Substitutions in an antibody Fv designed against a Sphingobium phosphoribosyltransferase domain-containing protein

The starting design was an antibody Fv modelled against two helices and the adjoining strand and loop of its target, a phosphoribosyltransferase domain-containing protein from Sphingobium. All structures and effects described here came from computation, not from experiment.

Target sequence: MTGFGIGLGSNVTARPETPLMLAARLMLRAIRAAGYEEGATIVPVPSGTHTRPGSDFVGGRIARVIEIRDPNFASAPLLHFARSVPRTAAGRRRTETALRVNLRASAMIPSKRRVILLDDVMTTGAHLRAAAGFLAERGIRVDDAFVVARQAVNCPENMFNVPVLDL

Starting design: VH: EVQLQQSGAELVKPGASVKLSCKASGYTFIEHAMHWVKQRPGQGLEWIGLIFPADDDTYYNEKFKTRATLTVDKSSSTAYMQLSSLTSEDSAVYYCARMSLLNGSFVMDVWGTGTTVTVSS VL: QIVLTQSPALMAASPGEKVTITCSVSSSVYSNFLHWYQQKSETSPKPWIYGASKLASGVPIRFSGSGSGTSYSLTISSLEAEDAATYYCQQHGDNPTTFGGGTKLEIK

Computed backbone of the complex, before any changes:
């Protein structure tokens, strides 16, 4: 992504937007369009290597930028894995259960606002479904998840609406 | 076959504590949360709380939060509930119940046989 | 917390009759968090209908469940003597988990 220029000697210059800032802006638009204009708590889905509460990961960065742009949203990067998880292997159901059992919450999951999931990359959707199941076991329903993904994977009849965001 | 074997009947005095056990078999213990439910004679079901054996995370009904303690022993696949400061209101049958994911729903799909606790002076 | 109100608390019906038991929920819940359990005298509860409408293993097809939001029901299309039991609705969609007060169904 490069900058925008208006021209010579103009009072207006454009700055290039980073890929992260662009992703967050477009995702915020999609979130609002899905009926969350009044806000929500955004729980980013941890990457398989996110094992320390508070450490940086891409989903968490996107959620923080959304919160900065629109304070009606709260970034809640509460989830991490107890152990690092390599890329998924065979055994789709067992893999999702293993991911869910490996999830941890570092703080109380807020219940006063609607909760949405956010993931930067989705290949099979296993991490997304594991996070949704983790929350559901604790009595927290998530209606929608937002991803920068190619295609929705075989979601069972259907815990999620999964919008696709091209960047 | 999935089974939850609960400990035998307890007769206790007011003010005492009791620790009930629930031994699970036939499934991977850490993959399922375990609930505890109270039922007084001739009355309905009352949720006490749940425990996640994988990380010992616990959730309690506020009515029981100060007196109930849920624990697990993963090496023996056994869940425990300790209830302190017993009164006659605690005379009841206590169930453990496994929670499983069934077609998009988390359901208490297997229940133990129950443990009767009688509190009398 | 979410209160589940079952109606009626007690009923009797004759074999062959259609029976409907209701569960009113104080705040809307998603149907996949609403379940029914059957309990007979001296036994542990059994899952009966889950996710509002899905039959648990071994449950006869004369049973059905329906509902969404704040209103749910369990229906027996043609009552049989073995259906005499207490039926409980339960929600797990909002912490803490709660049960309805039960509907005791007797055979006339």
């Amino acid at each position: 992504m490069t900058g925008f220029g208006i021209g010579l000697g103009s009072n207006v210059t454009a700055r290039p937007e980073t890929p992260l800032m662009l992703a967050a802006r477009l995702m915020l638009r999609a979130i609002r369009a899905a009926g969350y204009e009044e806000g929500a708590t955004i729980v980013p889905v941890p990457s398989g290597t996110h094992t320390r509460p508070g450490s940086d990961f891409v989903g968490g960065r996107i959620a923080r930028v959304i919160e900065i742009r629109d304070p009606n949203f709260a970034s809640a990067p509460l989830l991490h894995f107890a152990r690092s998880v390599p890329r998924t292997a065979a055994g789709r159901r067992r893999t999702e259960t293993a991911l869910r059992v490996n999830l941890r919450a570092s703080a109380m999951i807020p219940s006063k606002r609607r909760v949405i999931l956010l993931d930067d990359v989705m290949t099979t959707g296993a991490h997304l479904r594991a996070a949704a199941g983790f929350l559901a076991e604790r009595g927290i329903r998530v209606d929608d998840a937002f991803v920068v993904a190619r295609q929705a994977v075989n979601c069972p009849e259907n815990m999620f609406n999964v919008p696709v965001l091209d960047l | 076959e999935v089974q939850l074997q609960q400990s035998g009947a307890e007769l206790v005095k007011p003010g005492a504590s009791v620790k009930l056990s629930c031994k699970a078999s036939g499934y991977t213990f850490i993959e399922h949360a375990m609930h505890w439910v109270k039922q007084r004679p001739g009355q309905g079901l009352e949720w006490i709380g749940l425990i996640f054996p994988a990380d010992d995370d616990t959730y309690y009904n506020e009515k029981f939060k100060t007196r109930a303690t849920l624990t697990v022993d993963k090496s023996s696949s056994t869940a425990y509930m300790q209830l302190s400061s017993l009164t006659s209101e605690d005379s009841a049958v206590y169930y453990c119940a496994r929670m499983s994911l069934l077609n998009g729903s988390f359901v208490m799909d297997v229940w133990g046989t129950g443990t009767t606790v009688t509190v009398s002076s | 917390q979410i209160v589940l109100t079952q109606s009626p608390a007690l009923m009797a019906a004759s074999p062959g009759e259609k029976v409907t038991i209701t569960c009113s929920v104080s705040s809307s819940v998603y149907s996949n968090f609403l379940h029914w359990y059957q309990q007979k005298s001296e036994t542990s509860p059994k899952p009966w209908i889950y996710g509002a409408s899905k039959l648990a293993s071994g449950v006869p097809i004369r049973f059905s469940g329906s509902g969404s939001g704040t209103s749910y029901s369990l229906t027996i299309s043609s009552l049989e003597a073995e259906d005499a039991a207490t039926y409980y609705c339960q929600q797990h969609g909002d912490n803490p988990t709660t049960f309805g007060g039960g509907t005791k169904l007797e055979i006339k």

Residues are numbered sequentially along each chain, and those of the binder are marked VH or VL. The Fv gathered around the end of a target helix bearing Glu137 and Arg138. In CDR-H2, VH Phe52 lay against both, while VH Asp57 formed a salt bridge and VH Tyr59 a hydrogen bond with the arginine. VH Met99, VH Phe106 and VL His92 also met the glutamate. On one flank, VH Glu31 and VH Asp55 reached the target segment from Thr97 to Arg104. On the other, VL Tyr30 and VL Phe33 rested against target Arg141.

Round 1 combined VH F52H and VH D55Y in CDR-H2. The phenylalanine had contacted target Glu137 and Arg138, and the aspartate had formed a salt bridge with target Arg104. Predicted affinity was much lower than for the starting design, which remained the current lead. The variant could not be placed reliably on the target, so the loss of a nonpolar ring, the loss of a charge pair, or both may have been responsible.

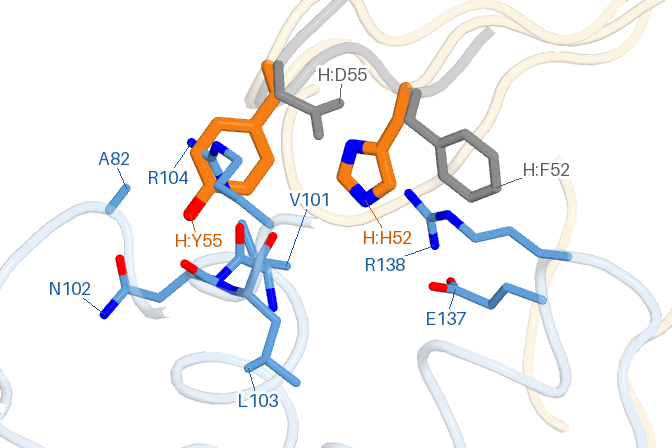
VH F52H and D55Y are overlaid on the earlier pose near target Arg104, Glu137 and Arg138, with old side chains in gray, new ones in orange and target residues in blue. These views use one predicted model apiece and draw its polar contacts as dashes; only those that persist from model to model count as bonds in the text.

In round 2, VH F52E replaced the same ring beside target Glu137 and Arg138 with an acidic side chain. This substitution was expected to reduce affinity greatly and was dropped. No dependable binding arrangement emerged. Although glutamate could in principle pair with the arginine, it offers no flat nonpolar face and might be repelled by the target's own glutamate.

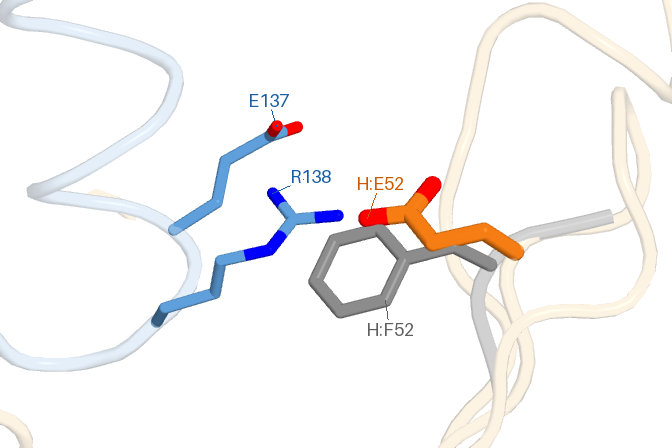
VH F52E is superimposed on the earlier pose beside target Glu137 and Arg138.

Round 3 introduced VL Y30N and VL N32I in CDR-L1. The tyrosine had touched target Arg141 and Asp143, hydrogen bonding to the latter, whereas the asparagine had only grazed Arg141. Predicted affinity was higher, and the pair entered the current lead. VL Asn30 now formed a hydrogen bond with target Arg141, and VL Ile32 lay against the same residue. Arginine has a polar tip on a hydrocarbon stem, so a polar partner with a nonpolar neighbor plausibly made up for the lost bond to target Asp143. Neither substitution was tested separately.

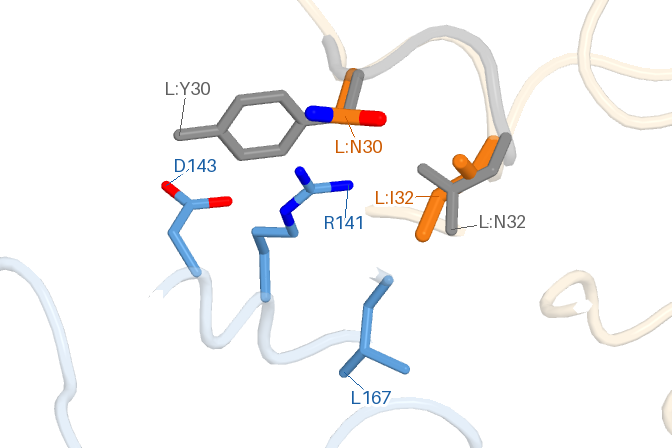
VL Y30N and N32I are shown with target Arg141 and Asp143.

Round 4 paired VH F52S, at the contact with target Glu137 and Arg138, with VL G93K in CDR-L3, where glycine had made marginal contact with target Gly139. The variant had far lower predicted affinity and was set aside. Its position on the target was uncertain. Serine may have left a gap where the ring had been, and lysine may have crowded or stiffened its loop, but these effects could not be separated.

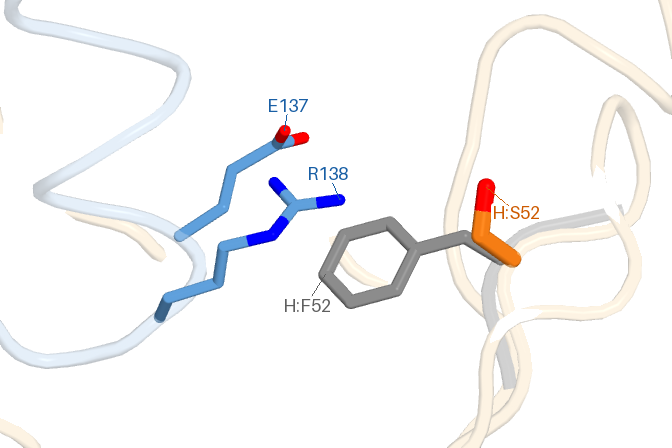
VH F52S is laid onto the earlier pose next to target Glu137 and Arg138.

In round 5, VL F33E changed the CDR-L1 phenylalanine that rested on target Ala136 and Arg141. Predicted affinity fell sharply, so the current lead was retained. The modelling yielded no trustworthy complex. A charged group is probably a poor cover for the methyl group of an alanine, even with an arginine nearby as a possible partner.

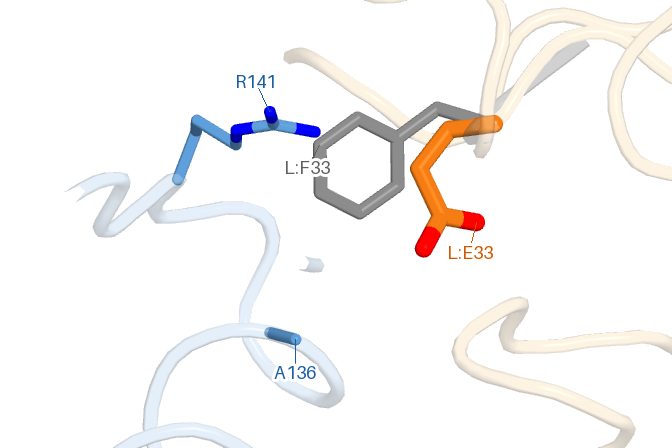
VL F33E is overlaid on the earlier pose with target Ala136 and Arg141.

Round 6 made VH E31S in CDR-H1 and VH L101I in CDR-H3. The glutamate had lain against target Thr97 and Val101, and the leucine had just brushed target Glu96. Together, the substitutions were expected to reduce affinity substantially, and neither was kept. There was no reliable structure to explain the result. Serine may have been too short to reach the helix, or the branching of isoleucine near the backbone may have altered CDR-H3.

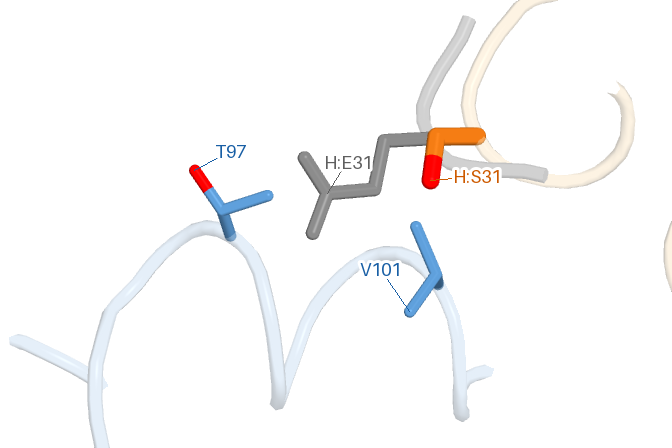
VH E31S appears with target Thr97 and Val101.

Round 7 tested VH F106Y, adding a hydroxyl to the CDR-H3 ring that contacted target Arg100, Gly133, Ala136 and Glu137. Predicted affinity was essentially unchanged, and the current lead kept its phenylalanine. The tyrosine hydrogen bonded to target Arg100 and preserved the ring's other contacts. Elsewhere, the backbone of VH Glu31 bonded to target Arg100 and VL Phe33 reached target Ile140, but VL His92 lost its hydrogen bond to the backbone of target Glu137. The gains and the loss may have roughly cancelled.

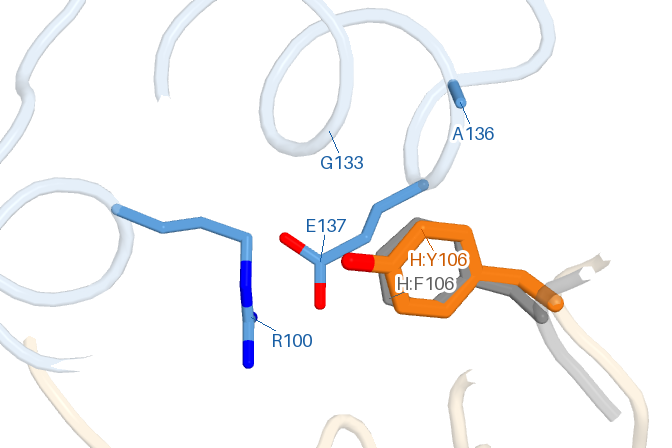
VH F106Y is shown among target Arg100, Gly133, Ala136 and Glu137.

In round 8, VH D55Q replaced an aspartate that, in the current lead, touched target Arg104 without the original salt bridge. The substitution was expected to enhance affinity and was carried forward. Glutamine formed hydrogen bonds to the backbone of target Arg100, Val101 and Leu103 while lying against target Arg104 and Phe134. Contact with target Val101 also passed from VH Glu31 to VH Ala54. Glutamine is longer than aspartate and can donate hydrogen bonds, which likely let it satisfy backbone groups exposed where the helix gives way to a strand.

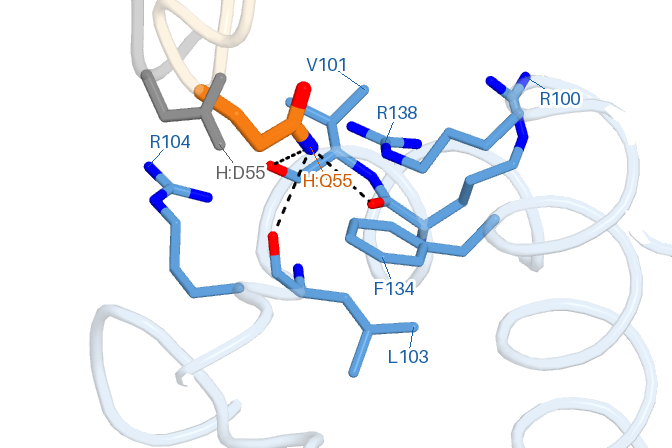
VH D55Q is shown with target Arg100, Val101, Leu103, Arg104 and Phe134.

Round 9 introduced VL N95Y at a CDR-L3 position that had no consistent contact with the target. Predicted affinity was much lower, and the current lead stood. The Fv shifted, with the tyrosine meeting target Arg52 and Pro53 and bonding to the proline's backbone. Meanwhile, VL Asn30 lost its hydrogen bond to target Arg141, and VL His92 no longer rested on target Glu137. In this sequence context, the ring apparently found its contacts at the expense of established ones.

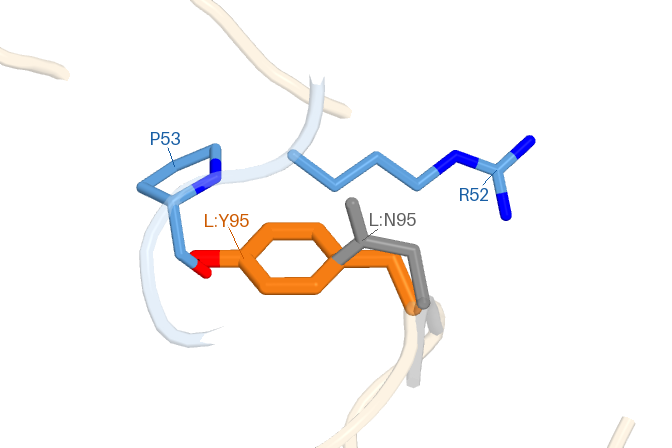
VL N95Y is shown near target Arg52 and Pro53, with the previous binder laid onto the new pose.

Round 10 examined VH F52H alone, at the ring adjoining target Glu137 and Arg138. This variant was expected to have greatly reduced affinity and was discarded. Its contacts could not be assigned with confidence. The result showed that histidine was unfavorable even without the second substitution of round 1, perhaps because its smaller, more polar ring could not reproduce the fit of phenylalanine.

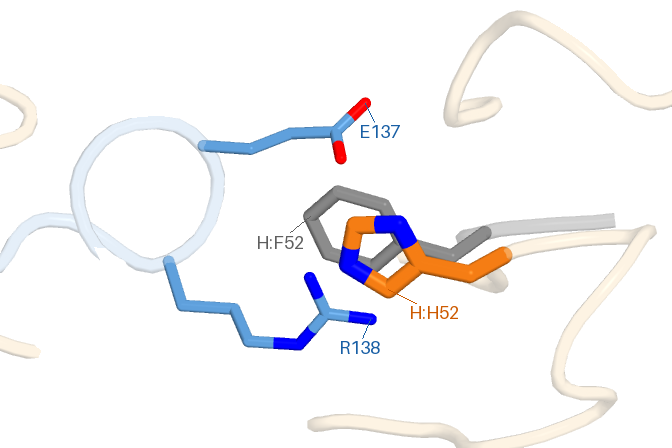
VH F52H appears beside target Glu137 and Arg138.

In round 11, VH Q55T replaced the glutamine that bonded to the backbone of target Arg100, Val101 and Leu103. Predicted affinity was far lower, and glutamine stayed. The threonine variant had no well-defined placement. Threonine is also polar and neutral, but it is short and branched and probably could not reach the same backbone groups.

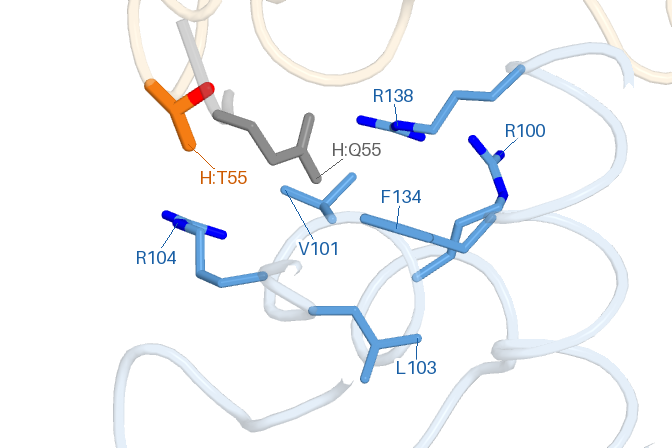
VH Q55T is superimposed on the earlier pose near target Arg100, Val101, Leu103 and Arg104.

Round 12 combined VH F52Y with VL F33N. The VH ring had contacted target Glu137 and Arg138, and the VL ring by then covered target Ala136, Ile140 and Arg141. The pair was expected to reduce affinity severely and was not adopted. No convincing complex was obtained. The added hydroxyl may have lacked room, or asparagine may have left a nonpolar patch uncovered, so tyrosine at VH position 52 could not be judged on its own.

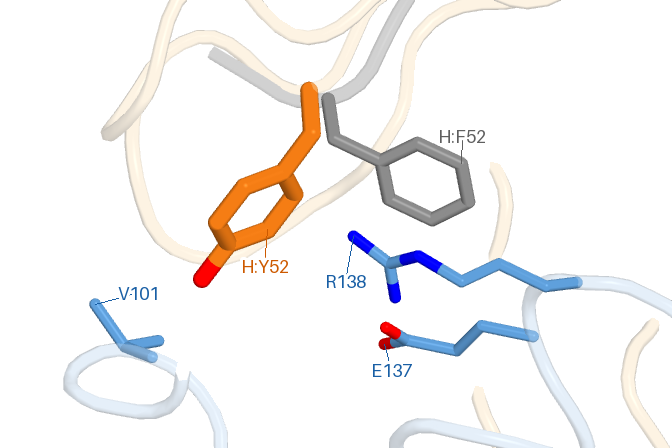
VH F52Y is laid onto the earlier pose with target Val101, Glu137 and Arg138.

Round 13 made VH Y59N in CDR-H2, where tyrosine both lay against target Arg138 and hydrogen bonded to it. Much lower predicted affinity left the current lead in place. The variant's binding geometry was unresolved. Asparagine can also form hydrogen bonds, but it presumably lacked the reach and broad surface that tyrosine offered the arginine.

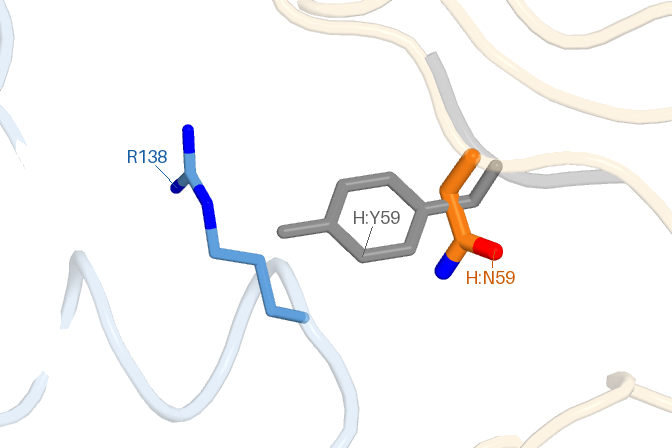
VH Y59N is overlaid on the earlier pose beside target Arg138.

In round 14, VH Y59E changed that same partner of target Arg138, and VH F106L replaced the ring against target Arg100, Gly133, Ala136 and Glu137. Predicted affinity dropped steeply, and both substitutions were rejected. The Fv could not be positioned with any certainty. Any attraction between the new glutamate and target Arg138 seemingly failed to offset the removal of the aromatic rings, although the share of each substitution was unknown.

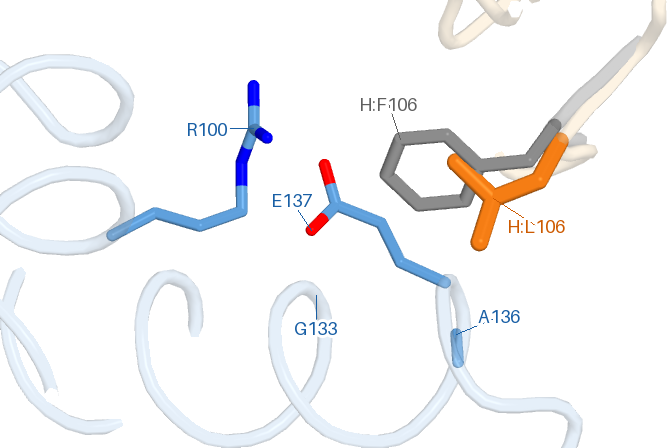
VH F106L is superimposed on the earlier pose among target Arg100, Gly133, Ala136 and Glu137.

Round 15 repeated VH F106Y, now in a design containing VH Gln55. The phenylalanine still contacted target Arg100, Gly133, Ala136 and Glu137. Predicted affinity was higher, and tyrosine joined the current lead. Its own contacts narrowed to target Ala136 and Glu137, which did not explain the gain. However, the backbone of VH Glu31 again bonded to target Arg100, this time without the loss at VL His92 seen in round 7. The benefit may therefore have been indirect and dependent on the surrounding sequence.

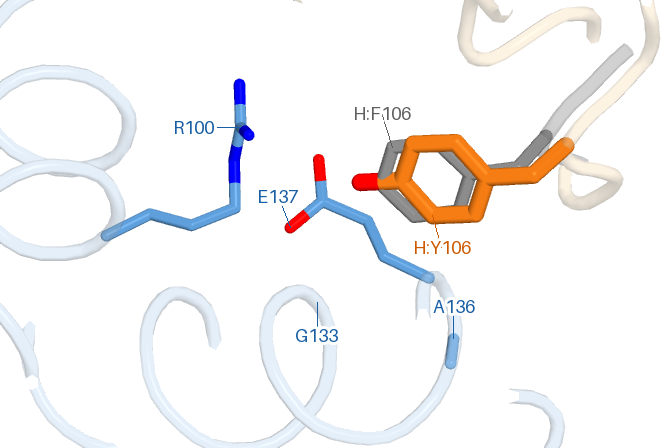
VH F106Y appears with target Arg100, Gly133, Ala136 and Glu137.

Round 16 paired VL N95Y with VL P96T, at adjacent CDR-L3 positions that had no persistent contact with the target. The combination was expected to enhance affinity and was retained. VL Tyr95 settled against target Met108, Arg138 and Ile140 and hydrogen bonded to the backbone of target Ile109, while its own backbone bonded to that of target Arg138. VL Asp94 gained a hydrogen bond to target Ser111 and a main-chain bond with target Gly139, and VL His92 came to rest on target Arg138 instead of Glu137. VL Thr96 made no lasting contact. Removing proline may have freed the loop to seat the tyrosine, but VH Tyr106 had also been added since round 9, so the reversal could not be credited to threonine alone.

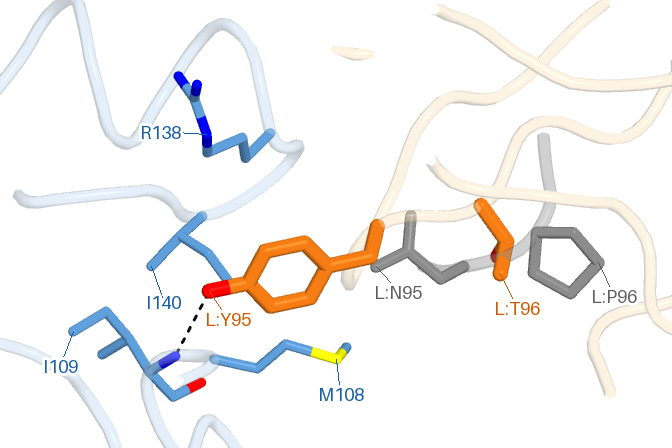
VL N95Y and P96T are shown with target Met108, Ile109, Arg138 and Ile140.

The best design overall came from round 16 and carried VH D55Q and F106Y with VL Y30N, N32I, N95Y and P96T. Its predicted affinity was much higher than that of the starting design, and its interface was modelled with confidence.

Final design: VH: EVQLQQSGAELVKPGASVKLSCKASGYTFIEHAMHWVKQRPGQGLEWIGLIFPAQDDTYYNEKFKTRATLTVDKSSSTAYMQLSSLTSEDSAVYYCARMSLLNGSYVMDVWGTGTTVTVSS VL: QIVLTQSPALMAASPGEKVTITCSVSSSVNSIFLHWYQQKSETSPKPWIYGASKLASGVPIRFSGSGSGTSYSLTISSLEAEDAATYYCQQHGDYTTTFGGGTKLEIK

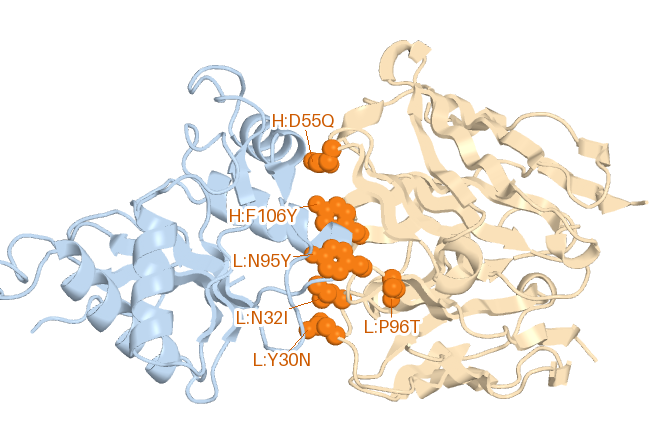
The final complex is shown with the target in pale blue, the binder in pale orange and side chains that differ from the start as orange spheres.

Taken together, the predictions favored aromatic side chains around target Ala136 to Arg141: phenylalanine at VH 52 and VL 33, and tyrosine at VH 59 and, once VH Gln55 was present, at VH 106. VH Asp57, never varied, supplied a salt bridge to target Arg138. At VH 55, they favored a long, neutral amide able to reach the target backbone from Arg100 to Leu103. Target Arg141 was best served by the polar and nonpolar pairing of VL Asn30 and VL Ile32, and VL Tyr95 was favored only in the design that also held VL Thr96 and VH Tyr106. The predictions argued against a short side chain at VH 55 and against trading the central rings for smaller polar or acidic residues, even beside a target arginine.